# Side-chain changes in a nanobody against a phage tail assembly protein

The starting design is a 115-residue nanobody (VHH) modelled against a phage tail assembly protein from Nevskia sp., possibly a single domain of it. All structures and binding outcomes here are computed, and none is measured.

Target: MKTITGTLRDGITISGKTHLEFELREPTTDDLFEAEDEAGTDTPLKFNGAVIARTLVRCGTFNGPFTFQMIRKLTRRDYVTLSNAMKEAEKLGEG

Starting design: QVQLVESGGALVQPGGSLRLSCAASGFTSDDSVMRWYRQAPGKEREWVAGMTFKNGYTSYEDSVKGRFTISRDDARNTVYLQMNSLKPEDTAVYYCNVLDDEDYWGQGTQVTVSS

This is the structural model for those sequences.
């Protein structure tokens, strides 16, 4: 499975530690279904955020699993960074 | 505050199976993550598996994927780690952890995989 790596500007803070370096994989259909169950389909930003939470493999020293609430705390710029990385992972995983 | 007590550690032969339990008491939020860690002698503590409290989404360290399964029984506030196809390198003290703004740790249970 191919992944995209990158760096967040503001990061994800977990247990008082801020994590910047991420690795993210292509979403599966199951990720989409589970995100739909969690966030619904009426709010695309929340849906996409729930998908990001499932597709983050790690960030800094945090190995997951990531919660939707962790994604809700991102700055907008970092949310966009992760959203773009997910789109790039989808392109790499074509087939 | 959250209190965690592990049990189920034992001596087993390679290829065997073992189920660890972690009894949790106290309150956790929907944001919490339940995790298992292990520490072999002379090594750093390493993450093994995790599960989100709210939706039960699981994640595993690569070397245990397909062999270990994290699960839970909400009615009893117990988290499990089912370990199958055990190998000598799985020998470690296994720790239950809850991440809920802070880390909460149990005292650990010893798993030994040896002939």
């Amino acid at each position: 499975m191919k992944t995209i790596t990158g760096t967040l500007r503001d990061g994800i803070t977990i247990s008082g530690k801020t994590h910047l370096e991420f690795e993210l994989r292509e979403p599966t259909t199951d990720d989409l279904f589970e995100a739909e169950d969690e966030a619904g389909t009426d709010t695309p930003l929340k849906f996409n955020g729930a998908v990001i939470a499932r597709t983050l493999v790690r960030c800094g020293t945090f190995n997951g699993p990531f919660t939707f609430q962790m994604i809700r705390k991102l700055t907008r710029r970092d949310y966009v960074t992760l959203s773009n990385a997910m789109k790039e992972a989808e392109k790499l995983g074509e087939g | 505050q959250v209190q965690l007590v592990e049990s189920g550690g034992a001596l087993v032969q390679p290829g065997g199976s073992l189920r660890l339990s972690c009894a949790a008491s106290g309150f956790t939020s929907d944001d919490s993550v339940m995790r298992w860690y292990r520490q072999a002698p002379g090594k750093e503590r390493e993450w093994v598996a995790g599960m989100t409290f709210k939706n039960g989404y699981t994640s595993y360290e690569d070397s245990v994927k397909g062999r270990f399964t994290i699960s839970r029984d909400d009615a009893r506030n117990t988290v499990y780690l089912q370990m199958n196809s055990l190998k000598p390198e799985d020998t470690a003290v296994y720790y239950c952890n809850v991440l809920d703004d802070e880390d909460y740790w149990g005292q650990g249970t010893q798993v030994t995989v040896s002939s």

Numbering is sequential along each chain. The binder sits across a target loop, with V33, T52 and Y57 against target P65 and framework W47 against target N63. Binder Y57, N55 and D31 reach the helical target residues R54, E38 and Q69, respectively. In CDR3, L99 rests on target I14 and F62, and D103 hydrogen-bonds to target S15. This design is the first lead.

## Trial 1: Y57F

Put simply, Y57F in CDR2 is predicted to make the binder hold the target more tightly. Removing the hydroxyl costs hydrogen bonds to target R25 and the R54 backbone, but the ring stays against R54 and P65. Those bonds may not have repaid the cost of taking the hydroxyl out of water. The variant becomes the current lead.

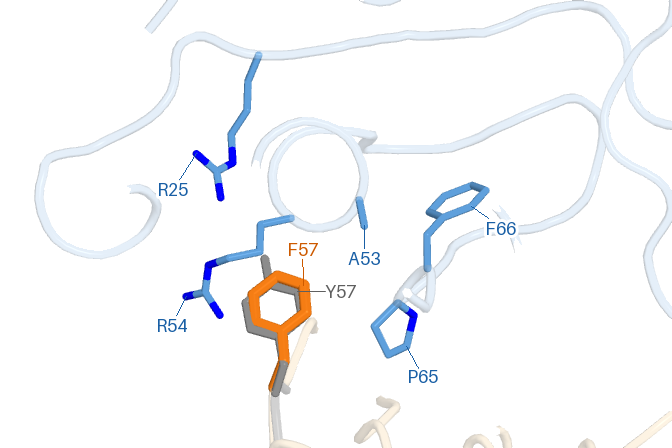
Y57F near target R25, R54 and P65, with the old side chain gray, the new one orange and target residues blue. Each close-up shows one of several predicted models, with close polar atoms joined by dashes; the description keeps to bonds found in a majority of the models.

## Trial 2: V33Y

If V33Y in CDR1 is tested, it should come out far behind the current lead. Valine rests on target P65, whereas the tyrosine variant cannot be placed reliably on the target. The large ring probably overfills the space.

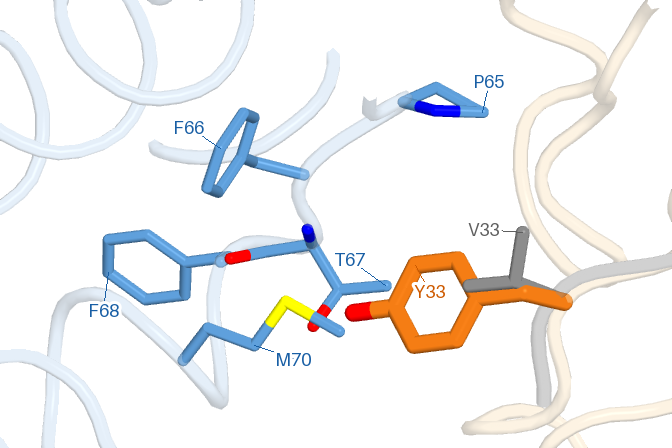
V33Y, overlaid on the earlier pose, near target P65, T67 and M70.

## Trial 3: S59E

For S59E in CDR2, the prediction is a large regression from the current lead. Serine lies against target P65, and glutamate leaves the binding orientation uncertain. A longer, charged side chain plausibly fits poorly against the nonpolar proline ring.

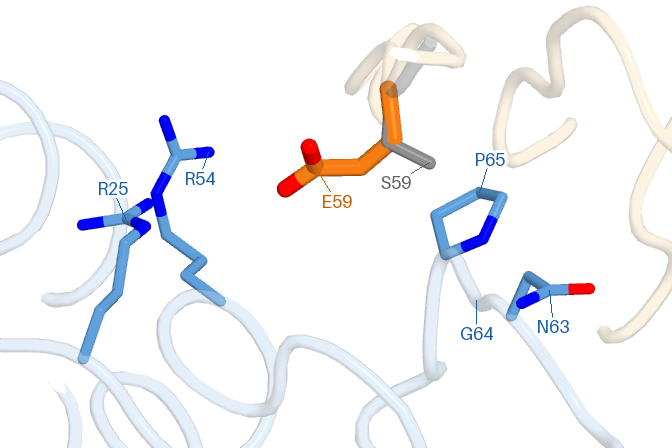
S59E near target R54, N63 and P65.

## Trial 4: N55G and L99Y

In this binder, N55G in CDR2 with L99Y in CDR3 sharply reduces predicted binding. The lead's N55 hydrogen-bonds to target E38, and its L99 covers target I14 and F62. No dependable complex emerges for the pair, and either the missing amide or the added bulk could be responsible.

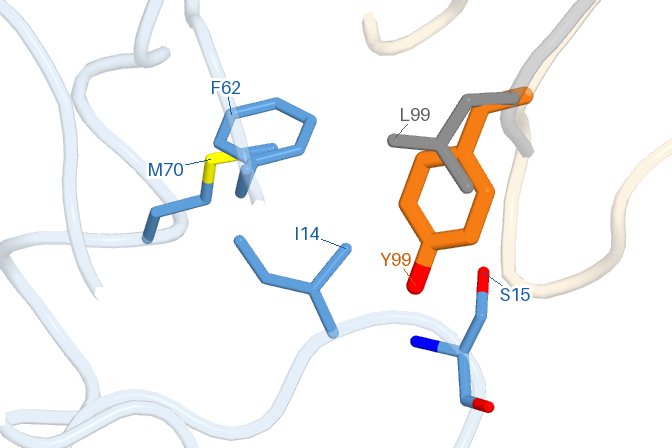
L99Y, overlaid on the earlier pose, near target I14 and F62.

## Trial 5: L99N

The computed outcome of L99N alone is a large loss of binding. Asparagine is branched like leucine but puts a polar amide where hydrocarbon met target I14 and F62. The model finds no convincing arrangement, suggesting that this patch needs a hydrophobic partner.

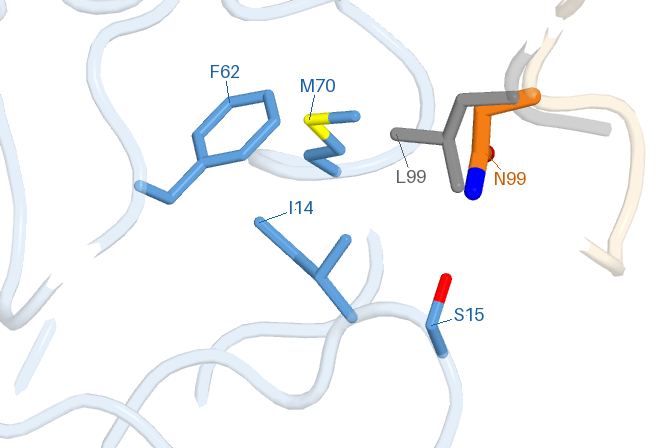
L99N, overlaid on the earlier pose, near target I14 and F62.

## Trial 6: R35Q and F57N

R35Q in CDR1 and F57N in CDR2 are together expected to loosen the binder's hold. Position 35 only grazes target F62 and G64 with either side chain, while position 57 goes from packing on target R54 and P65 to brushing them. Losing the ring is a plausible cause, although the removed charge may also matter.

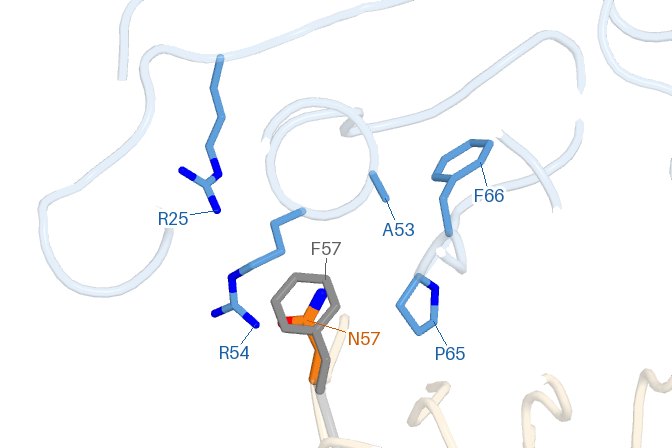
F57N near target R54 and P65.

## Trial 7: S59A and D103A

Tested together, S59A in CDR2 and D103A in CDR3 should fall far behind the current lead. They remove the hydroxyl of a serine lying on target P65 and the carboxylate bonded to target S15. The resulting placement is unreliable, and the two effects cannot be separated.

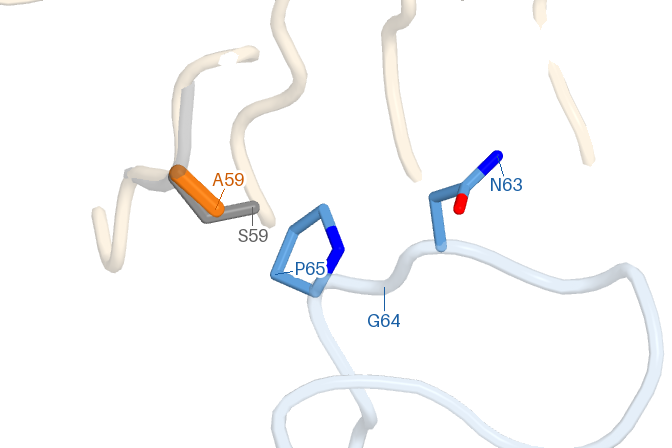
S59A, overlaid on the earlier pose, near target N63, G64 and P65.

## Trial 8: V33I

For V33I in CDR1, the prediction is an improvement on the current lead. Isoleucine keeps the contact with target P65 and adds one with T67. Its extra carbon seems to fill spare room while preserving valine's branching near the backbone. The current lead now carries F57 and I33.

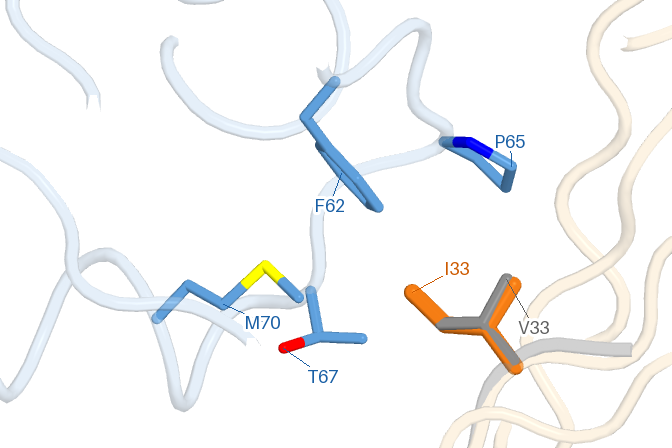
V33I near target P65 and T67.

## Trial 9: I33W

In this binder, I33W greatly reduces predicted binding. Tryptophan trades target T67 for I14, F62 and M70, keeps P65 and hydrogen-bonds to its backbone, while the binder's D100 backbone bonds to target S15. However, binder D31 loses target Q69, L99 loses I14, and D103 loses S15. The bulky ring apparently makes its contacts by displacing established ones.

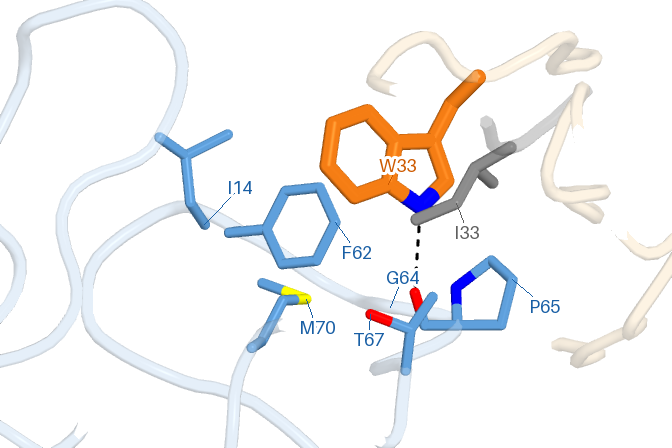
I33W near target I14, F62, P65 and M70.

## Trial 10: F57G

The modelled outcome of F57G in CDR2 is a large loss of binding. Glycine hardly reaches target R54 and P65, which the ring covered. Binder N55 gains packing against target E38, but D103 loses its bond to target S15. This isolated change suggests that the ring helps seat the whole binder.

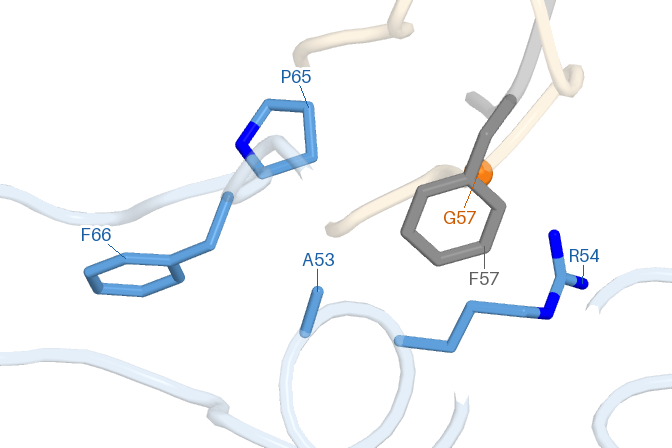
F57G near target R54 and P65.

## Trial 11: I33L and T52I

Put simply, I33L in CDR1 with T52I in CDR2 is predicted to make the binder hold much less tightly. Leucine keeps target T67 but exchanges P65 for F62, and isoleucine adds T67 to threonine's P65 contact. Binder D31 also reaches T67, while N55 loses its bond to target E38. The pair may shift the loops unfavorably, though neither change can be singled out.

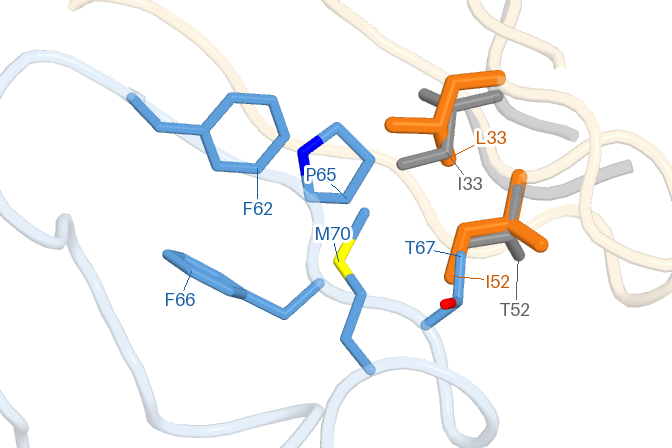
I33L and T52I near target F62, P65 and T67.

## Trial 12: G50E and L99I

If tested, G50E in CDR2 with L99I in CDR3 should trail the current lead by a wide margin. G50 skims target P65, L99 sits on target I14 and F62, and the variant has no well-defined position. Glutamate may crowd the proline, or isoleucine's different branching may spoil the hydrophobic fit.

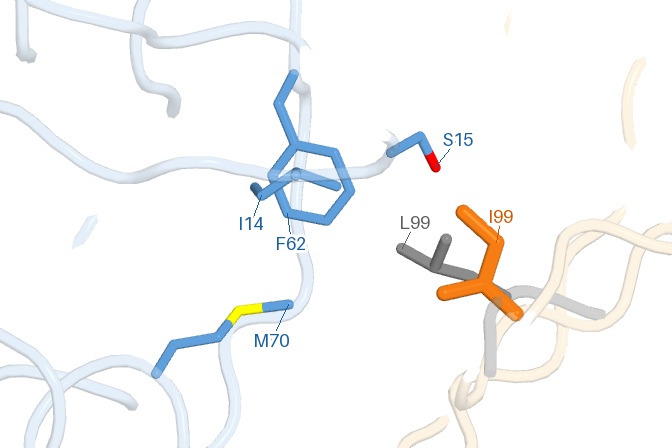
L99I, overlaid on the earlier pose, near target I14 and F62.

## Trial 13: D31N

For D31N in CDR1, the prediction is essentially no change from the current lead. Both side chains lie against target Q69, so the negative charge appears dispensable. The lead retains D31.

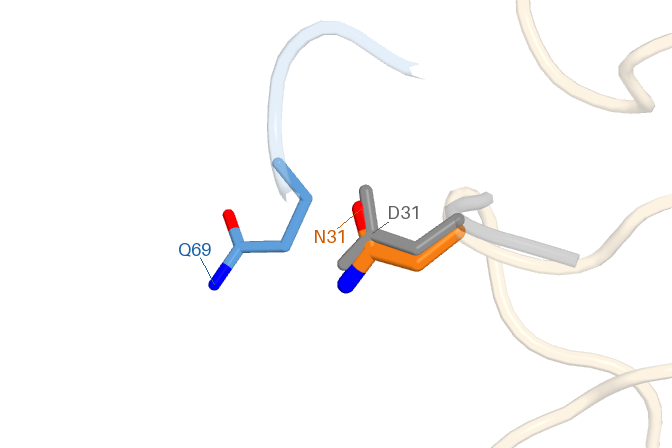
D31N near target Q69.

## Trial 14: D103Y

In this binder, D103Y in CDR3 reduces predicted binding. Tyrosine replaces the hydrogen bond to target S15 with packing on I14 and S15, and binder I33 gains contact with target M70. The added packing seemingly does not make up for a carboxylate well suited to the serine.

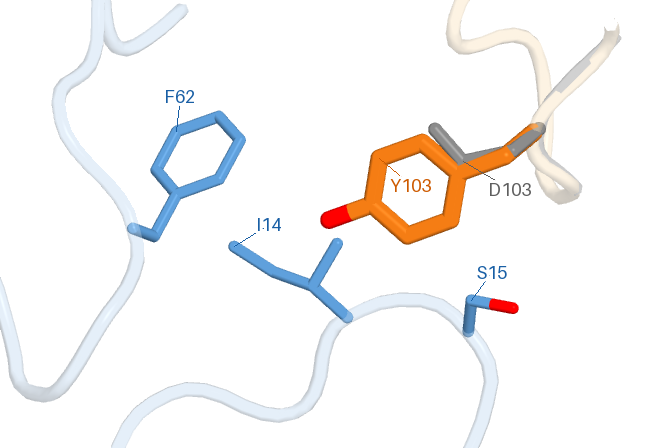
D103Y near target I14 and S15.

## Trial 15: N55G

The computed outcome of N55G alone is a loss of binding. Asparagine's amide can donate a hydrogen bond to target E38, whereas glycine makes no persistent contact. The loss is milder than in trial 4, which implicates L99Y in that larger drop.

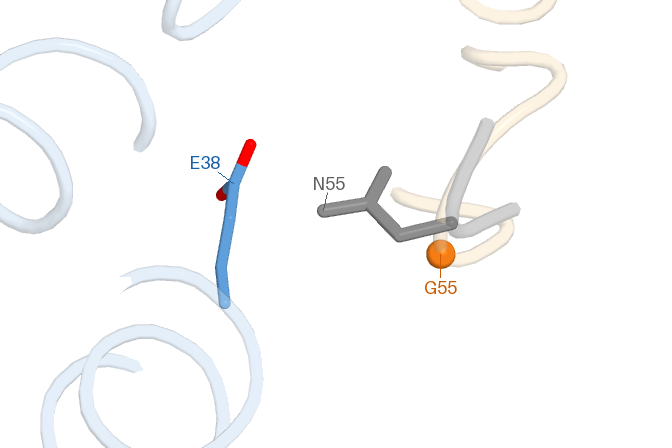
N55G near target E38.

## Trial 16: L99Y and D103N

L99Y and D103N, both in CDR3, are expected to weaken the binder's hold severely. They enlarge the side chain on target I14 and F62 and neutralize the one bonded to target S15. As with the earlier Y99 variant, no trustworthy complex results, although D103N may contribute.

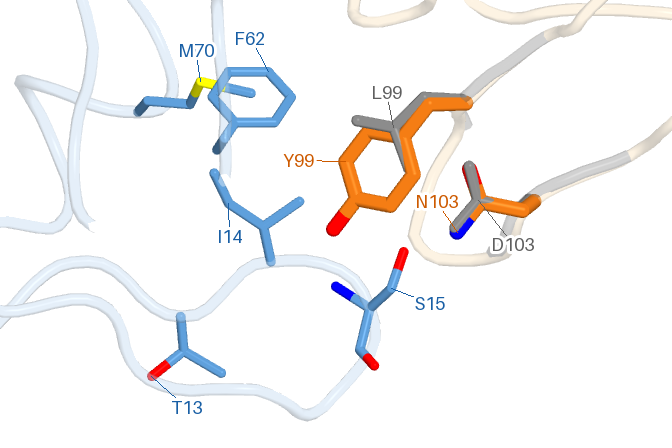
L99Y and D103N, overlaid on the earlier pose, near target I14, S15 and F62.

## Trial 17: S59T and D101S

If tested, S59T in CDR2 with D101S in CDR3 should come out ahead of the current lead. Position 59 stays on target P65, position 101 remains at the fringe of target S15, and binder I33 moves from target T67 to F62. Threonine's methyl may improve the fit, or shedding a charge may help, but the contacts do not settle this. Both changes join the current lead.

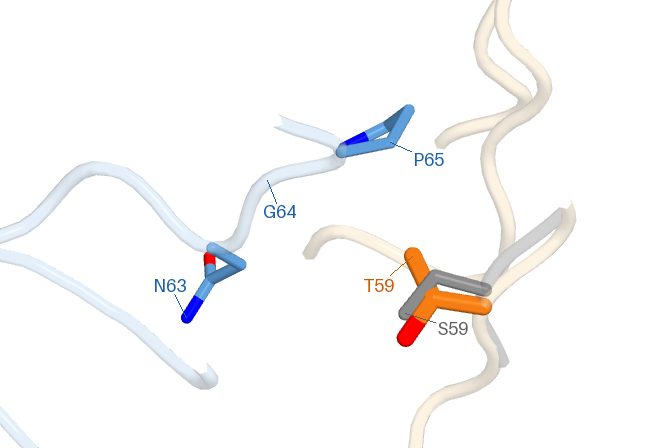
S59T near target N63, G64 and P65.

## Trial 18: G50Y and E102Q

For G50Y in CDR2 with E102Q in CDR3, the prediction is a steep regression. The original residues make only glancing contact, with target P65 and S15 respectively, yet the variant's docking is uncertain. There may be no room for a ring at position 50, though neither change is tried alone.

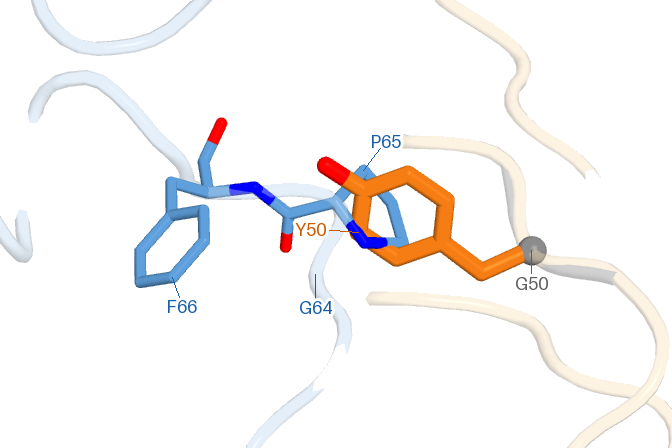
G50Y, overlaid on the earlier pose, near target G64, P65 and F66.

## Trial 19: L99R

In this binder, L99R in CDR3 drastically reduces predicted binding. Arginine brings a long, charged side chain to the site where leucine covers target I14 and F62, and no credible binding arrangement remains. As with asparagine, a polar group probably suits this surface poorly.

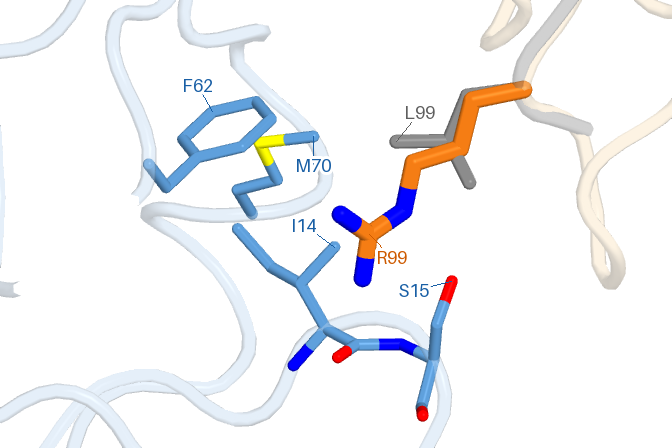
L99R, overlaid on the earlier pose, near target I14 and F62.

## The final design and what the target favors

The best design, from trial 17, carries V33I, Y57F, S59T and D101S. It is predicted to bind far better than the start, with a confidently modelled interface.

Final design: QVQLVESGGALVQPGGSLRLSCAASGFTSDDSIMRWYRQAPGKEREWVAGMTFKNGFTTYEDSVKGRFTISRDDARNTVYLQMNSLKPEDTAVYYCNVLDSEDYWGQGTQVTVSS

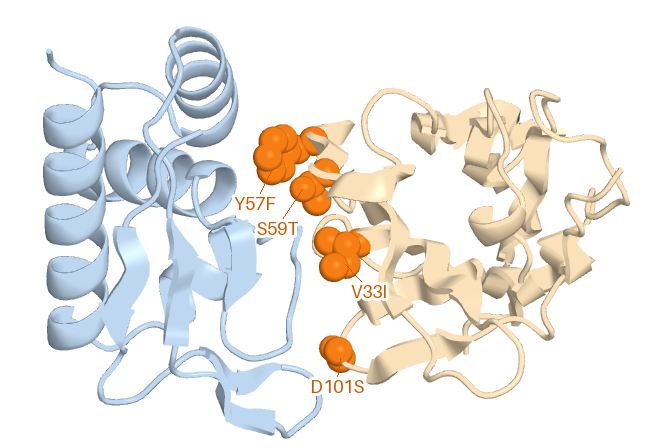
The whole final complex, with the target pale blue, the binder pale orange and side chains that differ from the start as orange spheres.

The predictions favor close, largely nonpolar packing around target P65. Binder position 57 does best with phenylalanine, which also covers target R54, and position 33 with isoleucine. T52 and T59 complete this cluster, although T59's benefit is seen only alongside S101. Framework W47, never varied, rests on target N63.

Target I14 and F62 favor leucine at binder position 99, where every replacement, alone or paired, fares far worse. The polar contacts worth keeping are binder N55 to target E38 and binder D103 to target S15, while position 31 accepts aspartate or asparagine.

The predictions argue against large rings at binder position 33, loss of the ring at 57, glutamate at 59 and polar residues at 99. With less certainty, since it changes only in pairs, they also argue against enlarging G50.